# Designing a nanobody against an IS200/IS605 family transposase

Target, an IS200/IS605 family transposase from Chloroflexota: MPYWQLFYHVVWATKNRTPLLTPEVEPIIYGFLRSKAIKMEATVFALNGTVDHVHMVVAIPPKIAVAKFIGQVKAVASTRFNKSGLSPTPFFWQEEYAVFSFDRKRLPNYIAYVERQKEHHTQGTTIPVLERTNGGIIRAVCEPATVYAVEEERWRQELLLLSELT

Starting nanobody, numbered sequentially along the chain: QWQLVESGGGLVQAGGSLRLSCTASGRTIKNDDVGWYRQTAGNEREWVAFIFVDGFTIYADSVKGRFTISRDNAKNTVYLQMNSLKPEDTAVYYCARHTDDPDDDPFEEYWGQGTPVTVSS

Computed backbone of the complex, before any changes:
């Protein structure tokens, strides 16, 4: 049996950032997300968000591709919700997501950040790189490959704030 | 092939209690989210309660505080304890596994025959 410690922060939004995660809907969608993650043998350490997006702190087994995991938890949750008859309004996610891996020493920091999502959005204490729900595009209009090397360090500076919030 | 069988319905006086059972055969139910629904004549089925695989429970507003959903994995059974019953709780009660996973077999969405509950005033 392999030994692994693979921890991720995953973030994604509702389609068009529509405020679908109301107080009535959120517990149901979150329940389905957790249930699918458990079925895929992942461990969810934190799950929270606002009316238009979700953060998950999760350990994913190495036998499961990260994209497969994220795609499956999203698809199963929305499909089950839409078939449940719990709301006349259909629930859809955005197609994209953003994911970062991190070491075990940072696990408490990521959990604390995600558990306080609603406070962070009210108080203006969000960490921009952890709120971006799609791939970081260094302006597609005209950017050569060298721009990526120069700007990679900005997200590292943003993540330093995570240590200060715990 | 597996199935869910509802039982425990019957006639009860208003203010009374009843416990419904949903027993699975052919596979374990411990890794499934299970919901209870009810249907009155001429109406669509309405959701009553869910229990998720991690034990978290949710209830429709009309039954909060009166109904309790629970799971006994050793008996492969989900229960709906219905207390303080009212005449408006009269319906056929169904349990269902939510089987809308895109990779799942559609026949896993089968509803049992249901168990009728009548609450007399």
């Amino acid at each position: 049996m392999p030994y692994w410690q693979l921890f991720y922060h995953v973030v994604w939004a509702t389609k068009n950032r529509t405020p679908l995660l109301t107080p009535e809907v959120e517990p149901i969608i979150y329940g389905f997300l957790r249930s699918k993650a458990i079925k895929m043998e992942a461990t969810v350490f934190a799950l929270n968000g606002t009316v238009d997006h979700v953060h998950m702190v999760v350990a994913i087994p190495p036998k499961i591709a990260v994209a497969k995991f994220i795609g499956q938890v999203k698809a199963v949750a929305s499909t089950r919700f839409n078939k449940s008859g719990l709301s006349p309004t259909p629930f859809f996610w955005q197609e994209e997501y953003a994911v970062f891996s991190f070491d075990r020493k940072r696990l408490p920091n990521y959990i604390a950040y995600v558990e306080r999502q609603k406070e962070h959005h009210t108080q203006g204490t969000t960490i921009p790189v952890l709120e971006r729900t799609n791939g970081g595009i260094i302006r597609a209009v005209c950017e050569p490959a060298t721009v990526y090397a120069v700007e990679e360090e900005r997200w590292r500076q943003e993540l330093l704030l995570l240590s200060e919030l715990t | 092939q597996w199935q869910l069988v509802e039982s425990g319905g019957g006639l009860v006086q208003a203010g009374g209690s009843l416990r419904l059972s949903c027993t699975a055969s052919g596979r374990t139910i411990k890794n499934d989210d299970v919901g209870w629904y009810r249907q009155t004549a001429g109406n669509e089925r309405e959701w009553v309660a869910f229990i998720f695989v991690d034990g978290f429970t949710i209830y429709a507003d009309s039954v909060k505080g009166r109904f309790t959903i629970s799971r006994d994995n050793a008996k492969n059974t989900v229960y709906l304890q219905m207390n303080s019953l009212k005449p408006e709780d009269t319906a056929v009660y169904y349990c269902a596994r939510h089987t809308d996973d895109p990779d799942d077999d559609p026949f896993e969405e089968y509803w049992g025959q249901g168990t009728p509950v009548t609450v007399s005033s």

Nothing was measured in a lab: every structure was predicted, and each effect was judged from the computed interface.

## The CDR loops around target S35 and R80

The first candidate was V53Y/D100S. In CDR2, V53 rested against target S35 and I38, while D100 in CDR3 formed a salt bridge with target R80. The pair was expected to hurt badly compared with the start. No reliable pose emerged, so crowding by the tyrosine and loss of the charge pair were only possible explanations.

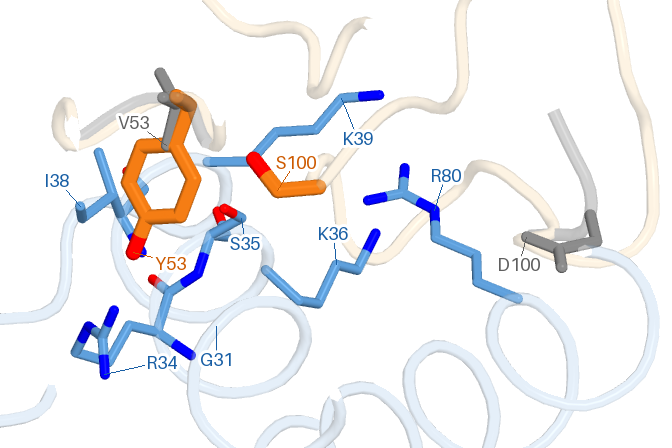
V53Y/D100S near target S35, I38 and R80, with old side chains in gray, new ones in orange and target residues in blue. Throughout, dashed lines are the polar contacts of just the one model drawn; a bond that most other predictions lack is treated as absent in the text.

Next came D33->S/D103->N. D33 in CDR1 touched target F32, hydrogen-bonded to S35 and paired with R80, whereas D103 had no lasting partner. The prediction was that this would hurt greatly. The serine kept the bond to target S35, and binder N31 and D32 reached target K39, but these gains apparently could not replace the aspartate's salt bridge and packing.

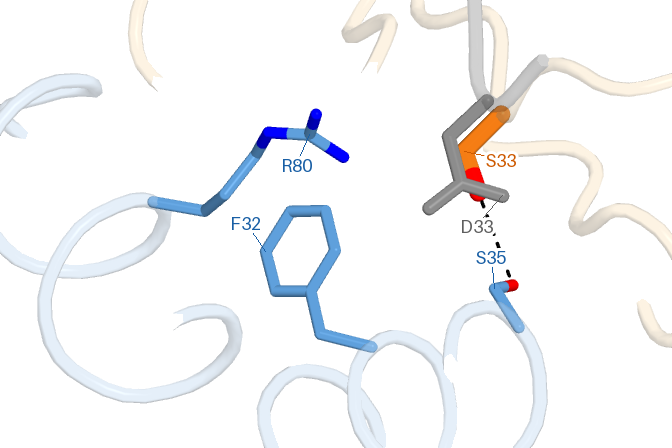
D33->S beside target F32, S35 and R80.

H98->Y/D100->E altered two CDR3 residues that lay against target R80, with H98 also touching target S84. It was expected to make little difference and was not kept. Y98 packed against target F32 and R80, while E100 bridged to both K36 and R80. Either both changes were tolerated or their effects cancelled.

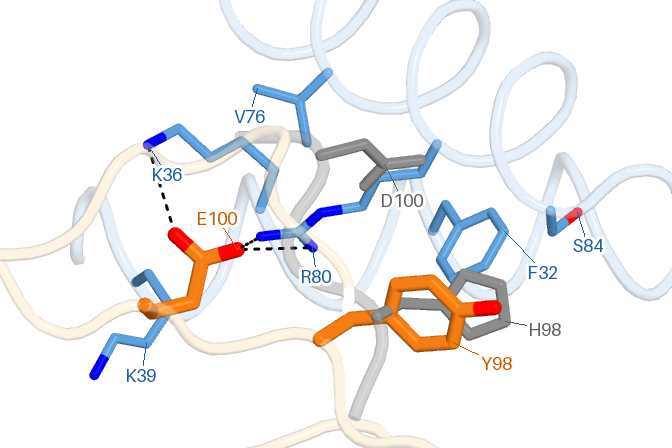
H98->Y/D100->E among target F32, K36, K39 and R80.

D100->Q/D101->Y replaced the acid paired with target R80 and a neighbor that made no steady contact. This was expected to hurt severely, and the binder could not be placed with confidence. Removing two negative charges may have suited this basic patch poorly.

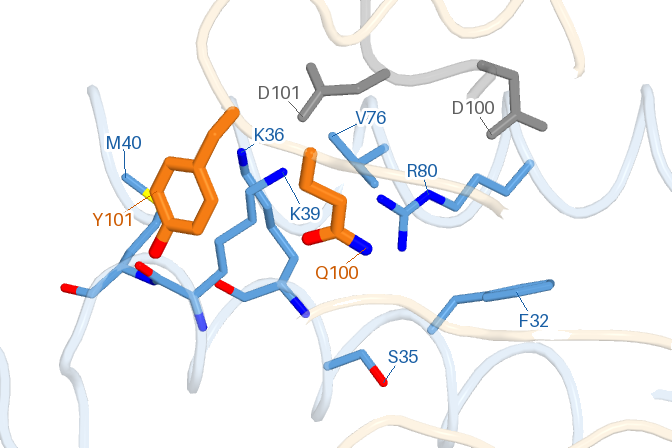
D100->Q/D101->Y near target K36, K39 and R80.

In F50->Y/D100->N, a change to the same acid accompanied one in CDR2, where F50 contacted target F32 and L86. The combination was expected to hurt a great deal. Y50 retained only the contact with F32, and N100 held target R80 by a hydrogen bond in place of a salt bridge. Either loss could have mattered.

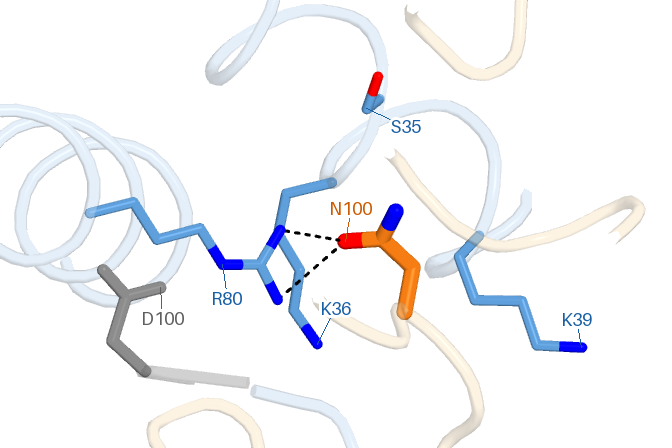
D100->N with target S35, K39 and R80.

D100->E/E108->D lengthened the side chain paired with target R80 and shortened one with no regular contact. Although both charges were preserved, it was expected to hurt sharply. E100 paired with target K36 and left R80. The same glutamate had reached both in the neutral candidate containing Y98, so its effect probably depended on the rest of the loop.

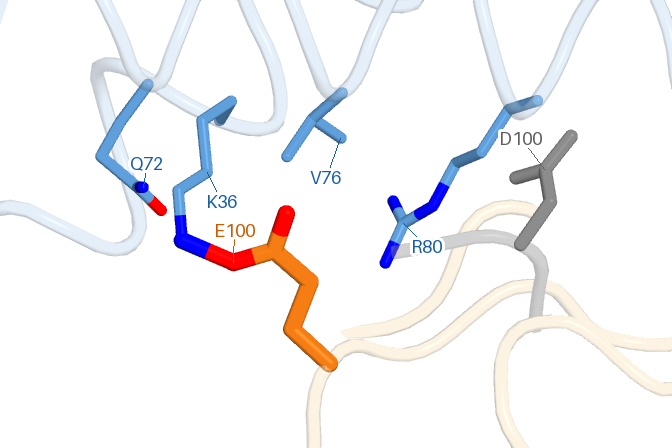
D100->E near target K36 and R80.

D33->T/D54->T exchanged two more acids: D33, the partner of target F32, S35 and R80, and D54, which paired with target R34 and touched I38. These changes were expected to hurt heavily. The pose was too uncertain to read, though neither threonine could have supplied a salt bridge.

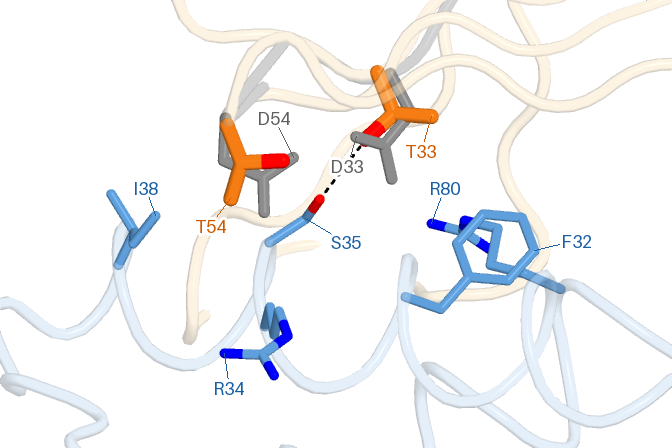
D33->T/D54->T beside target R34, S35, I38 and R80.

With F52->M/D100->G, the changes fell on a CDR2 ring lying over target G31 and F32 and on the CDR3 acid at target R80. They were expected to hurt greatly, and no dependable pose was found. Glycine leaves a flat spot on a helix, which a ring may cover better than methionine does, but the loss of D100 could equally have been responsible.

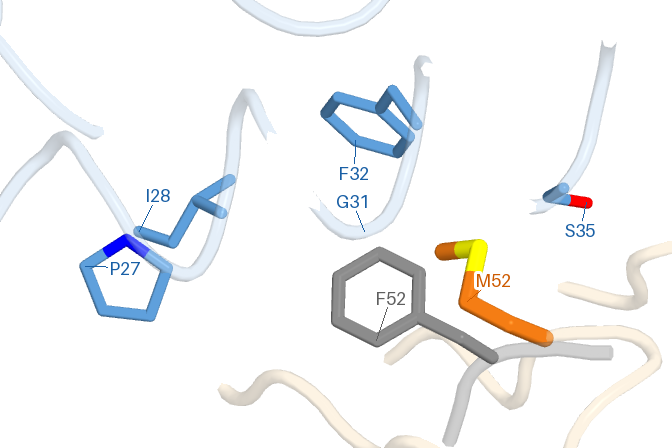
F52->M next to target I28, G31 and F32.

D33->E/D100->S changed both acids that paired with target R80. This too was expected to hurt badly, leaving the starting nanobody as the running best. There were no trustworthy contacts to inspect. Serine, threonine and glutamate at position 33 had all fared poorly, suggesting that aspartate's length and charge both mattered, although none was tried alone.

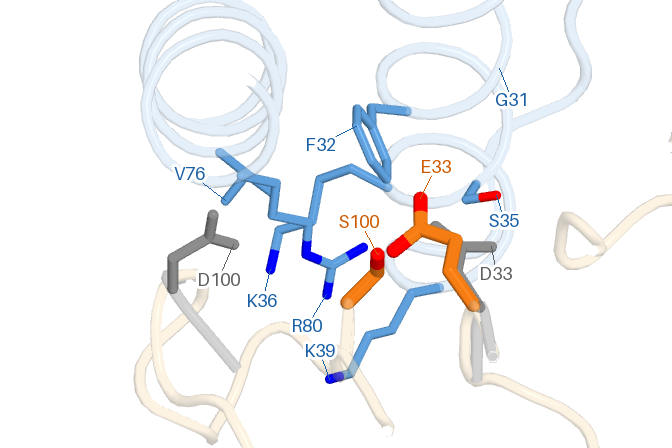
D33->E/D100->S around target F32, S35 and R80.

## CDR3 between the target helices

H98->Y/F107->Y combined a change at H98, which touched target R80 and S84, with one at F107, which had no settled contact. It was expected to help and became the running best. Y98 added target F32 to the histidine's contacts, while Y107 lay against target V76 and T79 and made a backbone hydrogen bond to K83. Binder P106 and E109 gained hydrogen bonds to target R80 and S84, respectively, although Y37 lost its bond to S84 and D100 its salt bridge to R80. Since Y98 had also appeared in a neutral candidate, the gain plausibly involved Y107 seating the loop along the helix.

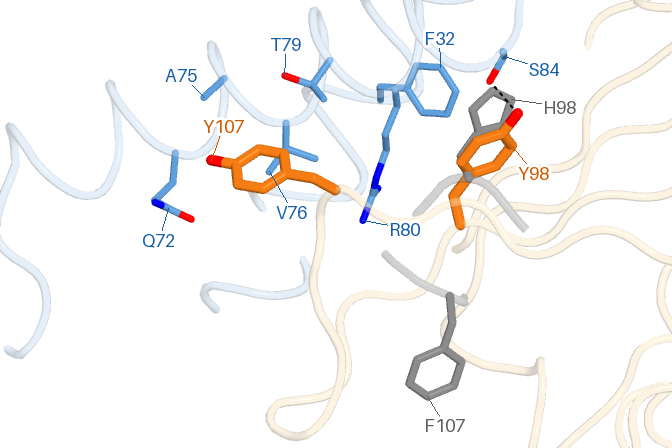
H98->Y/F107->Y with target F32, V76, T79 and R80.

On that background came T99->V/D100->A/D101->N. T99 made a backbone hydrogen bond to target R80, D100 now paired with target K36, and D101 had no stable partner. The candidate was expected to hurt and was dropped. The binder shifted: V99 lost steady contact, A100 touched target K39, and N101 made a backbone hydrogen bond to K36. Those neutral contacts were probably a poor substitute for the salt bridge and the bond to R80.

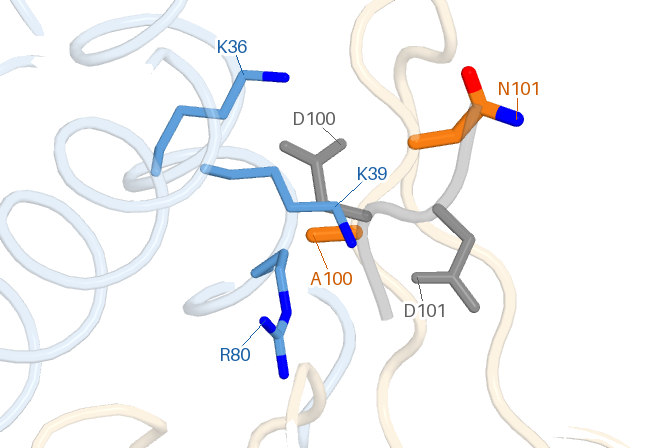
D100->A/D101->N near target K36, K39 and R80.

## CDR2 and CDR3 around target F32

F50->R/I58->W/Y98->W changed three packing residues. F50 touched target F32 and L86, I58 met P27 and I28, and Y98 lay against F32, R80 and S84. Together the changes were expected to help, and all three were carried forward. R50 kept only the contact with F32, W58 covered P27 and I28, and W98 packed against F32, R80 and K83 while hydrogen-bonding to S84. Binder F52 also reached target I28, and F56 reached P27. The larger tryptophan rings may have covered more nonpolar surface, but no single change could be credited.

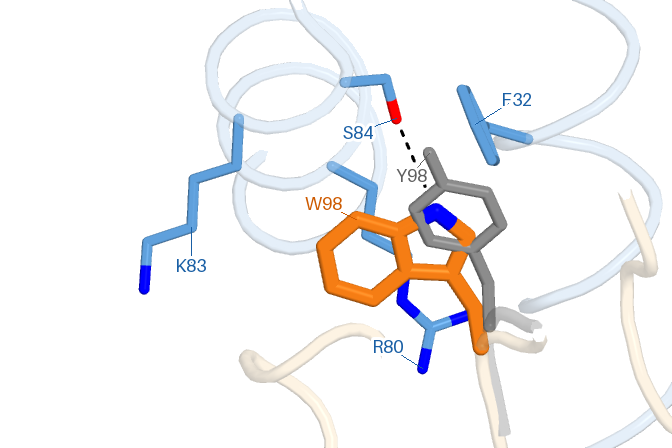
Y98->W among target F32, R80, K83 and S84.

R50->Q/P106->D followed, replacing the arginine against target F32 and the proline whose backbone bonded to target R80. Relative to the running best, it was expected to hurt. Q50 only grazed F32, and D106 made no lasting contact. Hydrogen bonds from binder N31 to target K39 and from W98 to S84 disappeared, although D33 regained a salt bridge with R80. Proline's rigidity may have been holding CDR3 in shape.

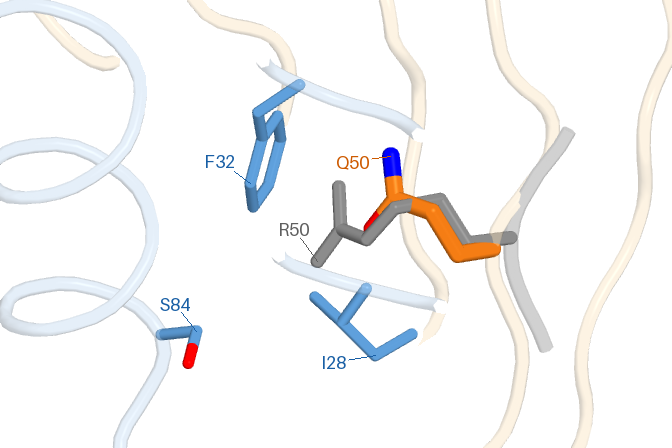
R50->Q near target I28, F32 and S84.

In R50->N/E109->Q, the arginine on target F32 was changed along with a glutamate that just brushed target S84. This pair was expected to help, giving a new running best. N50 made only faint contact with F32, as did Q109 with target K83 and S84. Binder D33 regained its salt bridge and W98 lost its hydrogen bond, but both had also happened in the preceding candidate, so the contacts did not explain the gain.

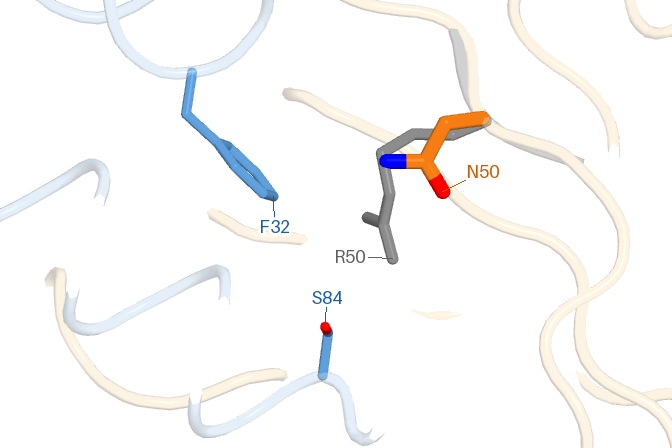
R50->N beside target F32 and S84.

N50->S/F56->L/W98->L reduced three side chains. N50 skimmed target F32, F56 rested on P27 and R34, and W98 spanned F32, R80 and K83. The set was expected to hurt severely and was discarded. Without a reliable pose the cause stayed uncertain, but leucines probably could not cover the surfaces that the two aromatic residues had.

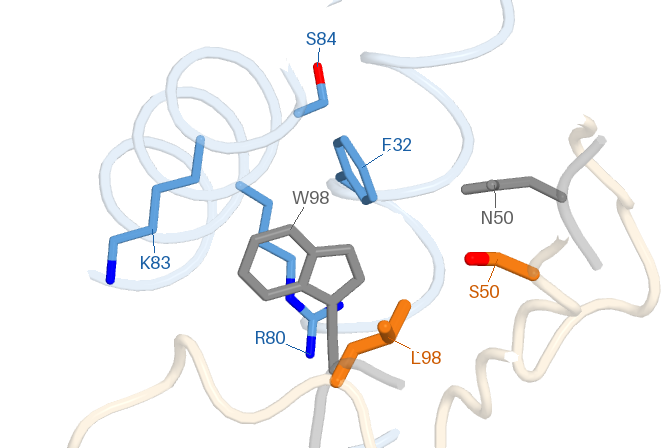
N50->S/W98->L with target F32, R80, K83 and S84.

## The whole interface

The overall best came from the R50->N/E109->Q candidate and differed from the start by F50->N/I58->W/H98->W/F107->Y/E109->Q. Together these changes were expected to help greatly, and the interface was predicted with confidence.

Its sequence: QWQLVESGGGLVQAGGSLRLSCTASGRTIKNDDVGWYRQTAGNEREWVANIFVDGFTWYADSVKGRFTISRDNAKNTVYLQMNSLKPEDTAVYYCARWTDDPDDDPYEQYWGQGTPVTVSS

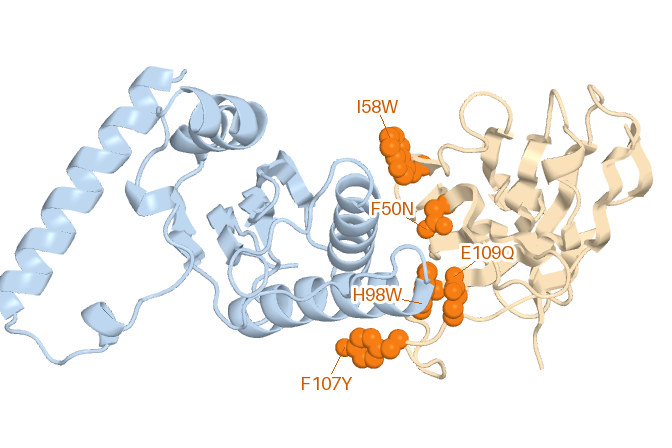
The final complex, with the target in pale blue, the binder in pale orange and the side chains that differ from the start as orange spheres.

The predictions favored aromatic side chains across the two target helices. Binder F52, F56 and W58, with framework W47, covered the patch formed by target P27, I28, G31 and F32. Binder W98 reached from target F32 to R80 and K83, and Y107 lay on V76 and T79. Position 50 needed little direct contact, and asparagine there was part of the best combination.

They also favored acids facing the target's basic residues: binder D33 at R80, D54 at R34, D100 at K36 and R80, and E108 at K83. Backbone hydrogen bonds completed the interface, from binder N31 to target K39, V53 to S35, and T99 and P106 to R80.

The changes to avoid, by these predictions, were neutralizing D100 or D54, replacing D33 or P106, putting a bulky ring at position 53, and trading the rings at 52, 56 or 98 for aliphatic side chains. Every candidate combined several changes, so these preferences remained inferences. The most consistent was for a negative charge at position 100, since every candidate that removed it was expected to hurt.